# Refining a minibinder against a DinB superfamily protein

The target, a DinB superfamily protein from Actinomycetes (possibly a single domain): MDEKSALLGYLRDRRADLLAKLDGLGEYDVRRPMTPTGTNLLGLVKHVAYVQLGYLGDVFGRPSGRRYPWDDGGEQDADMWAAPGESRADVLELYAFSAAHADATVGALPLDAVGEVPWWRAERRHPTLHTVLVHLGVEVARHAGHADVLRELIDGSAGMSPANSNLPERTAEEWAAFRERVEAAARQAAGTPPPSGAAPGDG

The starting 80-residue binder: GLTDDELDDLFEGFRDLFMSVYRAFGRDDDDDEDLIRILIAMYPAFRAAYFDDDDDDDDEENAARFDEWFEEFAASFFAR

Predicted structure:
């Protein structure tokens, strides 16, 4: 397997990992904010779609023809959530299109092709395709990891990918016991007295 | 032009991407119009990426092979 094929393979795997976290969830659960800054599963998918269009499209002179949500005075965070007028299918179409367009860019160019990233610092503004693939692969992997945690918080479904969870097999009771051990260790290390044992959710 | 192995990787990549998207819909399988829209978005992007050199005879032959594969894939999927 050559270097370009390896890098693209890792990127494709992370795309699939992220997307798999939507499987089986209804509209509220895929959209609802899970952190104080509004991070949500469908928004992560939308965000990665636009990141792909930029890095593996515009950066290499291959515009997709798609408009970005912040164009013409849109909000800066418009790519981080699906507005009420955007269906789940709309976001998934965008993701599929962006992945196909990104792969087309990778297929059309050698690893040493030079692009332009206007928002990077001037000394790094003209990276190779190789550099951009590493950068994007890391970014998508990071967002897939965010989605892993969000999915677990929503319904307890855990694991890195559908085929390979990278977690020990445990019953729900064993997971609860492990969680309690972790909590107790954290309190002990901080010098915090153990909870009385009567207050659920005190952590 | 793409080798036969590279073309097979393209077909597998297309199938894998589409199936990942399909699984990301909810549990309702009434989304044929949306799935067709997604295929329409994917197909020309893949085709343009691999077969946009008018002077390359391999590109013309490979585009025909992709078109044939795509038609069979789509027909098989929607005949499920």
């Amino acid at each position: 397997m050559d270097e370009k094929s390896a890098l693209l393979g890792y990127l494709r795997d992370r795309r699939a990992d992220l997307l798999a976290k939507l499987d089986g969830l209804g509209e509220y659960d895929v959209r609802r904010p899970m952190t104080p800054t509004g991070t949500n599963l469908l928004g992560l998918v939308k965000h990665v779609a636009y990141v792909q269009l930029g890095y593996l499209g515009d950066v290499f002179g291959r515009p997709s023809g798609r408009r970005y949500p912040w164009d013409d005075g849109g909000e800066q965070d418009a790519d981080m959530w699906a507005a009420p007028g955007e269906s789940r299918a709309d976001v998934l179409e965008l993701y599929a299109f962006s992945a196909a367009h990104a792969d087309a860019t990778v297929g059309a160019l050698p690893l040493d092709a030079v692009g332009e990233v206007p928002w990077w610092r001037a000394e790094r503004r003209h990276p190779t395709l190789h550099t951009v693939l590493v950068h994007l692969g890391v970014e998508v992997a990071r967002h897939a990891g965010h989605a892993d945690v969000l999915r677990e918080l929503i319904d307890g479904s855990a694991g890195m990918s559908p085929a390979n969870s990278n977690l020990p097999e445990r019953t729900a009771e064993e997971w609860a016991a492990f969680r309690e051990r972790v909590e107790a260790a954290a309190r002990q290390a901080a010098g915090t007295p153990p909870p009385s044992g009567a207050a659920p959710g005190d952590g | 032009g793409l080798t036969d192995d590279e073309l097979d990787d393209l077909f597998e990549g297309f199938r894998d991407l589409f199936m990942s998207v399909y699984r990301a819909f909810g549990r309702d399988d009434d989304d044929d119009e949306d799935l067709i829209r997604i295929l329409i978005a994917m197909y020309p992007a893949f085709r343009a990426a691999y077969f946009d050199d008018d002077d390359d005879d391999d590109d013309e032959e490979n585009a025909a092979r992709f078109d044939e594969w795509f038609e069979e894939f789509a027909a098989s999927f929607f005949a499920r």

The site is mostly helical. Target Leu19, Ala89, Leu92, Ala96, Phe97 and Ala100 offer a nonpolar surface, accompanied by charged residues such as Arg12, Arg88, Asp90 and Glu93. The binder covers it with helices 1 and 2 and their connecting loop.

All structures and outcomes here are model predictions, not laboratory measurements. Each design is made from, and compared with, the best so far, called the incumbent. Substitutions are always in the binder.

## 1. p.Ala24Leu

With p.Ala24Leu, the design is predicted to bind more weakly. In helix 1, Ala24 rests against target Leu92 and hydrogen-bonds through its backbone to target Arg88. Leucine additionally reaches target Leu19 and Asp23 but loses that bond, suggesting that its bulk displaces the backbone. Alanine stays.

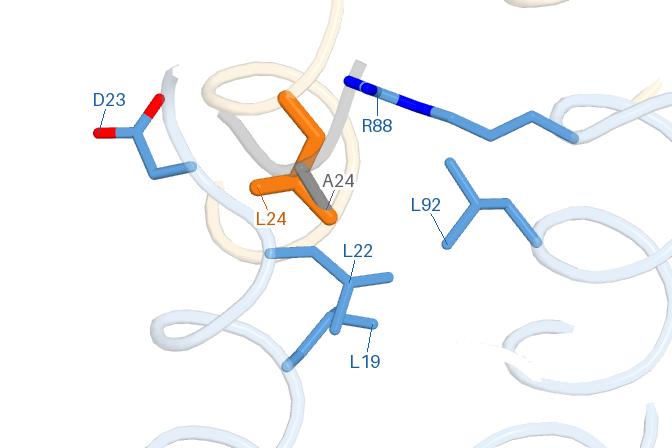
The p.Ala24Leu substitution, with the old side chain gray, the new one orange, and target Leu19, Leu22, Asp23, Arg88 and Leu92 blue. The close-ups each come from a single predicted structure, whose polar contacts are dashed; the text follows the consensus of the predictions, so the two can differ.

## 2. p.Phe25Met + p.Ala41Ser + p.Met42Arg

The modelled interface deteriorates sharply with p.Phe25Met + p.Ala41Ser + p.Met42Arg. In the incumbent, loop residue Phe25 covers target Ala89 and Leu92. On helix 2, Ala41 meets target Glu93 and Phe97, and Met42 meets target Ala96. The variant cannot be placed reliably and is dropped. Burying arginine's charge could be costly, but no substitution is isolated here.

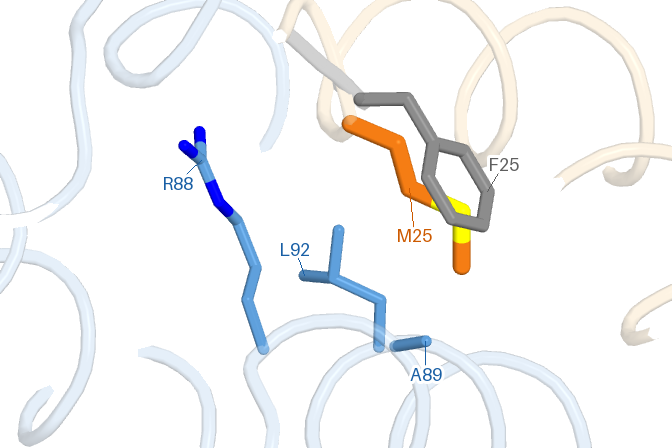
The p.Phe25Met substitution beside target Arg88, Ala89 and Leu92.

## 3. p.Arg23Lys + p.Phe25Val

The design carrying p.Arg23Lys + p.Phe25Val is expected to be a weaker binder. Either residue at position 23, in helix 1, only grazes target Asp23. Val25 keeps phenylalanine's partners and adds a backbone hydrogen bond to target Arg88, while helix 2 loses some contact with target Glu93, Phe97 and Ala100. Despite the new bond, the pair is discarded.

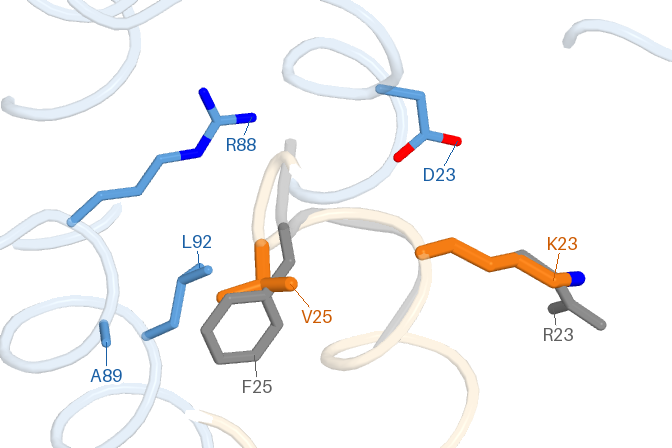
A view of p.Arg23Lys + p.Phe25Val with target Asp23, Arg88, Ala89 and Leu92.

## 4. p.Arg37Tyr

After p.Arg37Tyr, the design is predicted to bind far more weakly. Arg37, on helix 2, forms a salt bridge with target Asp90 and lies against target Glu93. Tyrosine offers this acidic patch no positive charge, which may contribute, although the variant's placement is too uncertain to inspect. Arginine remains.

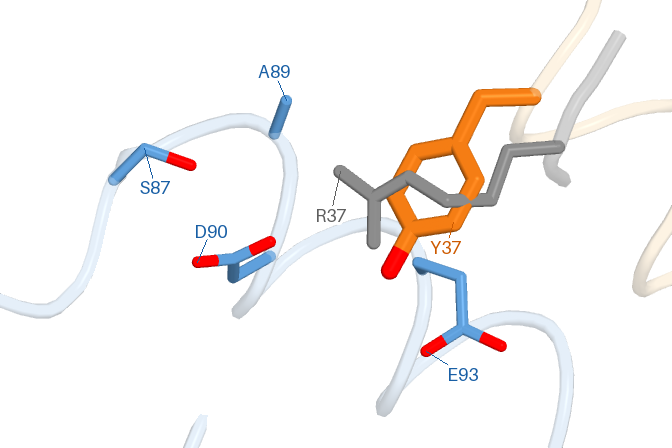
The p.Arg37Tyr substitution near target Ser87, Ala89, Asp90 and Glu93.

## 5. p.Arg37Asn + p.Phe46Met

Combining p.Arg37Asn + p.Phe46Met is expected to give a weaker binder. Short, neutral Asn37 loses the salt bridge and scarcely reaches target Glu93. Farther along helix 2, Met46 covers target Ala100 as phenylalanine does. The contacts point toward position 37 without proving it responsible, and neither substitution is kept.

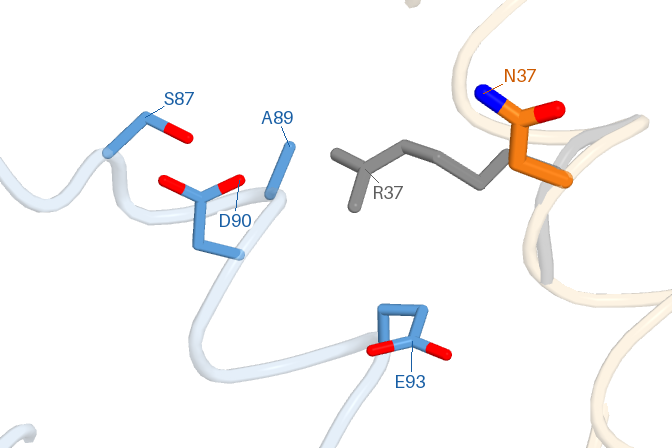
Target Ser87, Ala89, Asp90 and Glu93 around p.Arg37Asn.

## 6. p.Phe25Ser

Predicted binding is essentially unchanged by p.Phe25Ser, so the incumbent stands. Serine gives up the ring's packing and only brushes target Arg88 and Leu92, while binder Ala24 gains a possibly compensating backbone hydrogen bond to target Asp23. Helix 2 sheds the same contacts as in design 3, so those losses alone cannot explain that earlier decline.

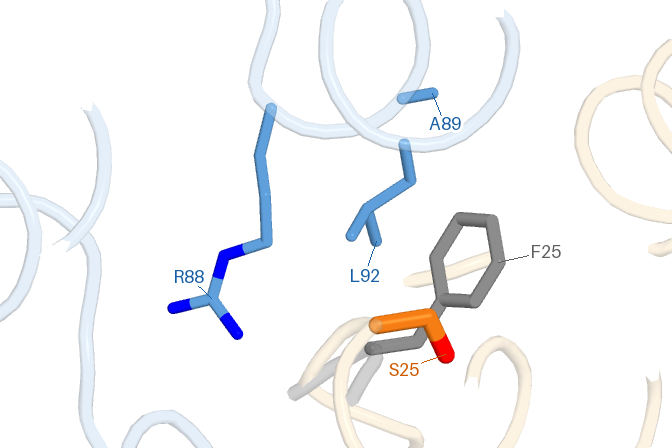
The p.Phe25Ser substitution with target Arg88, Ala89 and Leu92.

## 7. p.Ala49Gly

The modelled interface improves with p.Ala49Gly. Ala49, on helix 2, sits against target Ala104, whereas glycine only skims that area. Its binder neighbour Tyr50, however, gains a hydrogen bond to the backbone of target Asp103 and contact with target Gly107. Removing a methyl group may let the tyrosine settle closer. This design becomes the incumbent.

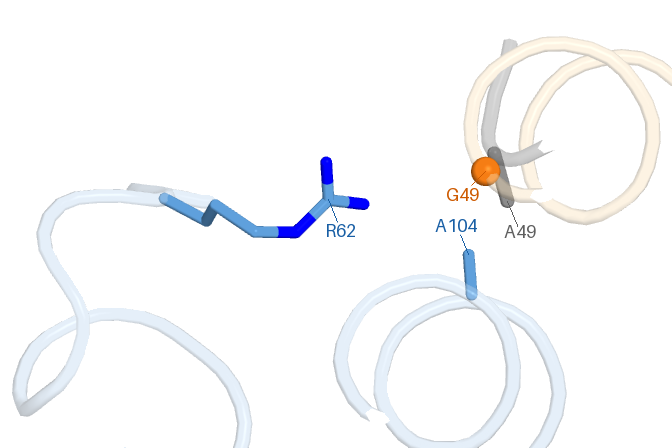
A view of p.Ala49Gly with target Arg62 and Ala104.

## 8. p.Arg37Lys

The p.Arg37Lys design is expected to be a much weaker binder and is set aside. Lysine preserves both the salt bridge to target Asp90 and the contact with target Glu93, so the contacts do not explain the drop. Arginine's broad guanidinium group may matter, since positive charge alone appears insufficient.

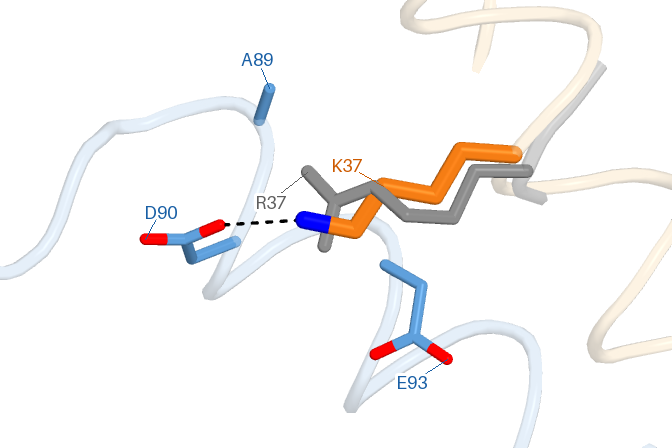
The p.Arg37Lys substitution beside target Ala89, Asp90 and Glu93.

## 9. p.Gly13Asn

With p.Gly13Asn, the design is predicted to bind about as tightly as the incumbent. Gly13, in helix 1, hardly meets target Arg12, while asparagine leans against it. The added contact brings no clear benefit, and glycine stays.

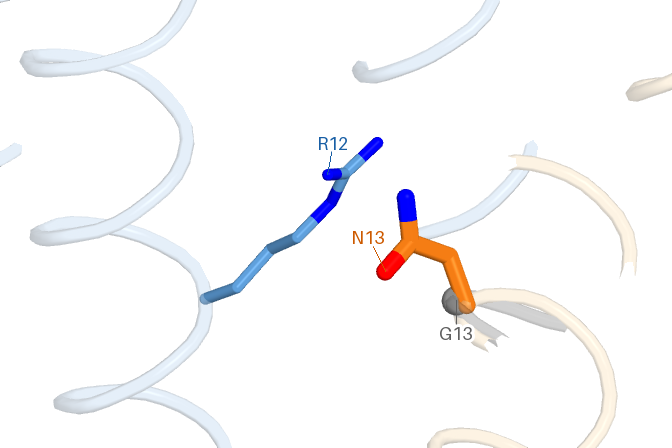
The p.Gly13Asn substitution next to target Arg12.

## 10. p.Gly13Asn + p.Phe25Leu + p.Gly26Pro

The design with p.Gly13Asn + p.Phe25Leu + p.Gly26Pro is predicted to bind more tightly. This time Asn13 hydrogen-bonds to target Arg12. Leu25 retains the nonpolar contacts with target Ala89 and Leu92, and Pro26 rests on target Arg88, which glycine only grazes. Proline may also stiffen the loop. Because Asn13 alone makes little difference, the loop substitutions probably contribute, perhaps in concert with it. All three carry forward.

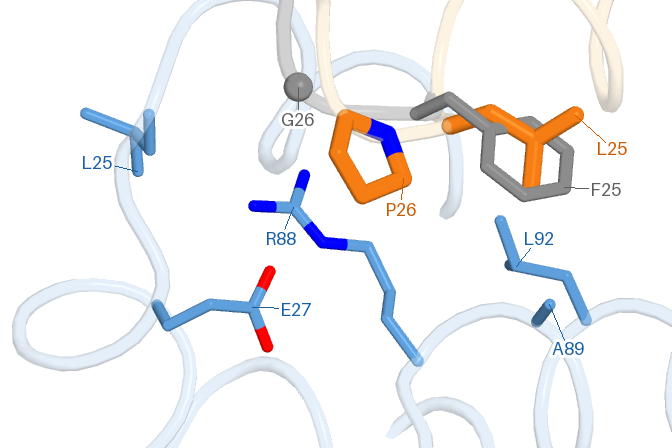
A view of p.Phe25Leu + p.Gly26Pro with target Leu25, Glu27, Arg88, Ala89 and Leu92.

## 11. p.Arg37Glu + p.Ala41Leu

Under p.Arg37Glu + p.Ala41Leu, the modelled interface deteriorates greatly. Glu37 loses the salt bridge and finds no lasting partner, plausibly repelled by target Asp90 and Glu93. Leu41 keeps contact with target Glu93 but not Phe97, and binder Val21 leaves target Leu19. Charge reversal and crowding may both contribute. The incumbent holds.

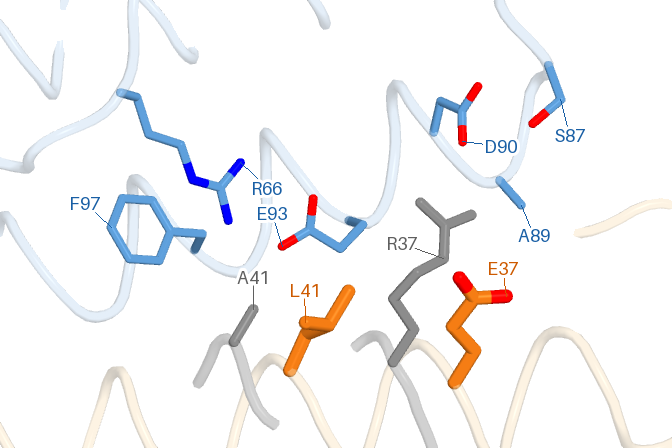
Target Arg66, Asp90, Glu93 and Phe97 around p.Arg37Glu + p.Ala41Leu.

## 12. p.Ala41Ser + p.Pro44Gly

Together, p.Ala41Ser + p.Pro44Gly are expected to make a stronger binder. Ser41 trades alanine's contact with target Phe97 for hydrogen bonds to target Arg66 and Glu93, so a small hydroxyl seems suited to these charged neighbours. Position 44 has no persistent target contact before or after, though removing proline could reshape helix 2.

Elsewhere, the backbone of binder Ala24 bonds to target Asp23, while binder Val21 and Ala45 lose touch with target Leu19 and Ala100, respectively. The credit cannot be divided, and both substitutions join the incumbent.

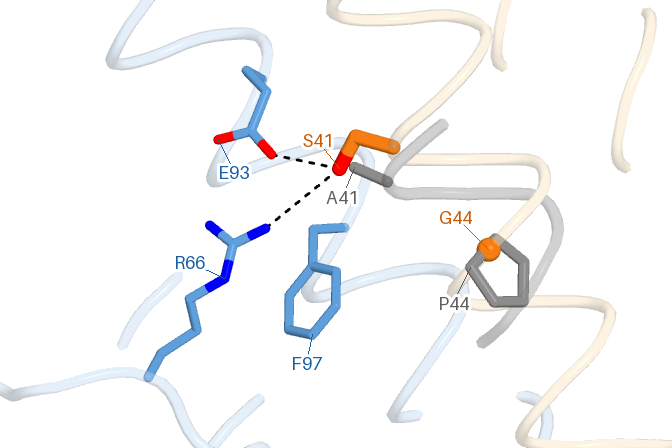
The p.Ala41Ser + p.Pro44Gly substitutions with target Arg66, Glu93 and Phe97.

## 13. p.Val21Glu + p.Ile38Tyr + p.Phe46Glu

With p.Val21Glu + p.Ile38Tyr + p.Phe46Glu, the design is predicted to bind much more weakly. The incumbent's Val21 (helix 1), Ile38 and Phe46 (helix 2) lie against target Leu92, Glu93 and Ala100, respectively. No dependable arrangement emerges for the variant, which is rejected. Carboxylates facing a nonpolar surface are a likely burden, and the larger tyrosine may add to it.

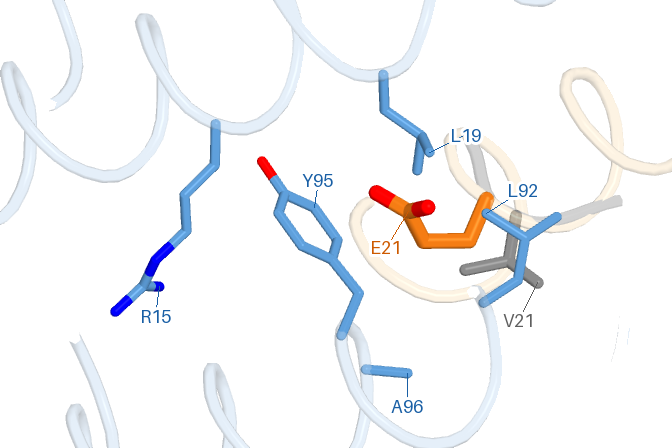
The p.Val21Glu substitution, overlaid on the incumbent's pose, with target Arg15, Leu19, Leu92, Tyr95 and Ala96.

## 14. p.Pro26Gly + p.Met42Ile + p.Ser76Glu

The combination p.Pro26Gly + p.Met42Ile + p.Ser76Glu leaves predicted binding about level. Gly26 loosens proline's contact with target Arg88, Ile42 replaces methionine against target Ala96, and position 76, in helix 3, stays out of the interface. Binder Leu25 gains a backbone hydrogen bond to target Arg88, and binder Val21 and Ala45 regain target Leu19 and Ala100. Gains and losses may cancel, and the incumbent is retained.

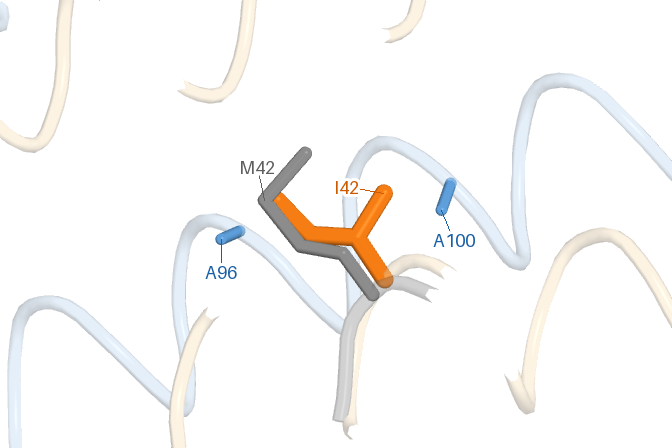
The p.Met42Ile substitution beside target Ala96 and Ala100.

## 15. p.Arg23Lys

On its own, p.Arg23Lys makes no appreciable difference to the modelled interface and is not adopted. Both side chains only skim target Asp23 and Gly24. This hints that valine is the liability in design 3, although the surrounding sequence now differs.

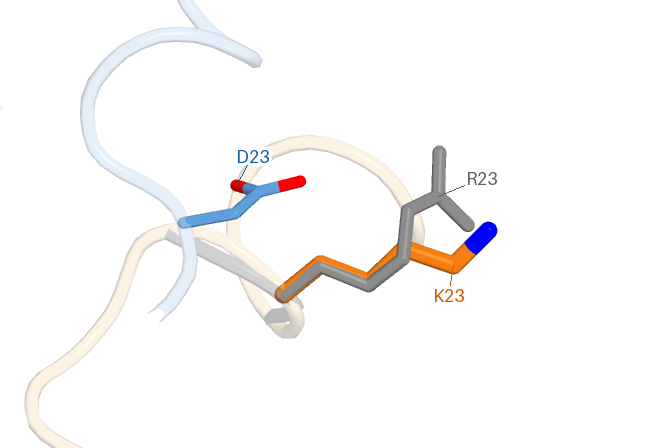
The p.Arg23Lys substitution near target Asp23.

## The resulting binder

Design 12 is the best overall: GLTDDELDDLFENFRDLFMSVYRALPRDDDDDEDLIRILISMYGAFRAGYFDDDDDDDDEENAARFDEWFEEFAASFFAR

It carries p.Gly13Asn + p.Phe25Leu + p.Gly26Pro + p.Ala41Ser + p.Pro44Gly + p.Ala49Gly. Its interface is modelled with confidence, and it is predicted to bind far more tightly than the starting design.

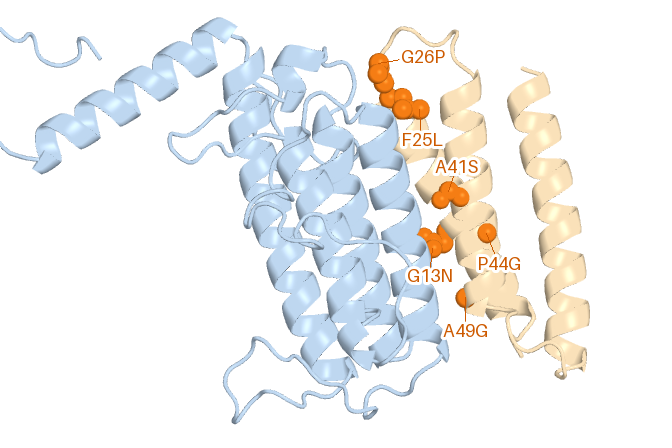
The whole final complex, with the target pale blue, the binder pale orange and side chains that differ from the start as orange spheres.

## What this target wants

The predictions favor a nonpolar binder face: Leu17 and Met42 over target Ala96, Val21 and Leu25 over target Leu92, Ala45 against target Phe97, and Phe46 over target Ala100. Position 25 need not be aromatic, and even serine is tolerated there.

Around this face, they favor specific polar partners. The clearest is binder Arg37 opposite target Asp90, since every design that replaces it fares worse, even with lysine. Binder Ser41 bonds to target Arg66 and Glu93, and binder Asn13 to target Arg12 and Asp103, though both are adopted only alongside other substitutions. Binder Asp9, never varied, adds a salt bridge to target Arg12.

Small residues are preferred at binder positions 24 and 49. Alanine at 24 keeps its backbone bond to target Arg88, and glycine at 49 appears to help binder Tyr50 reach target Asp103. The models argue against enlarging these positions or replacing Arg37 and, less directly, against bulk at 41 or charge at 21, 42 and 46.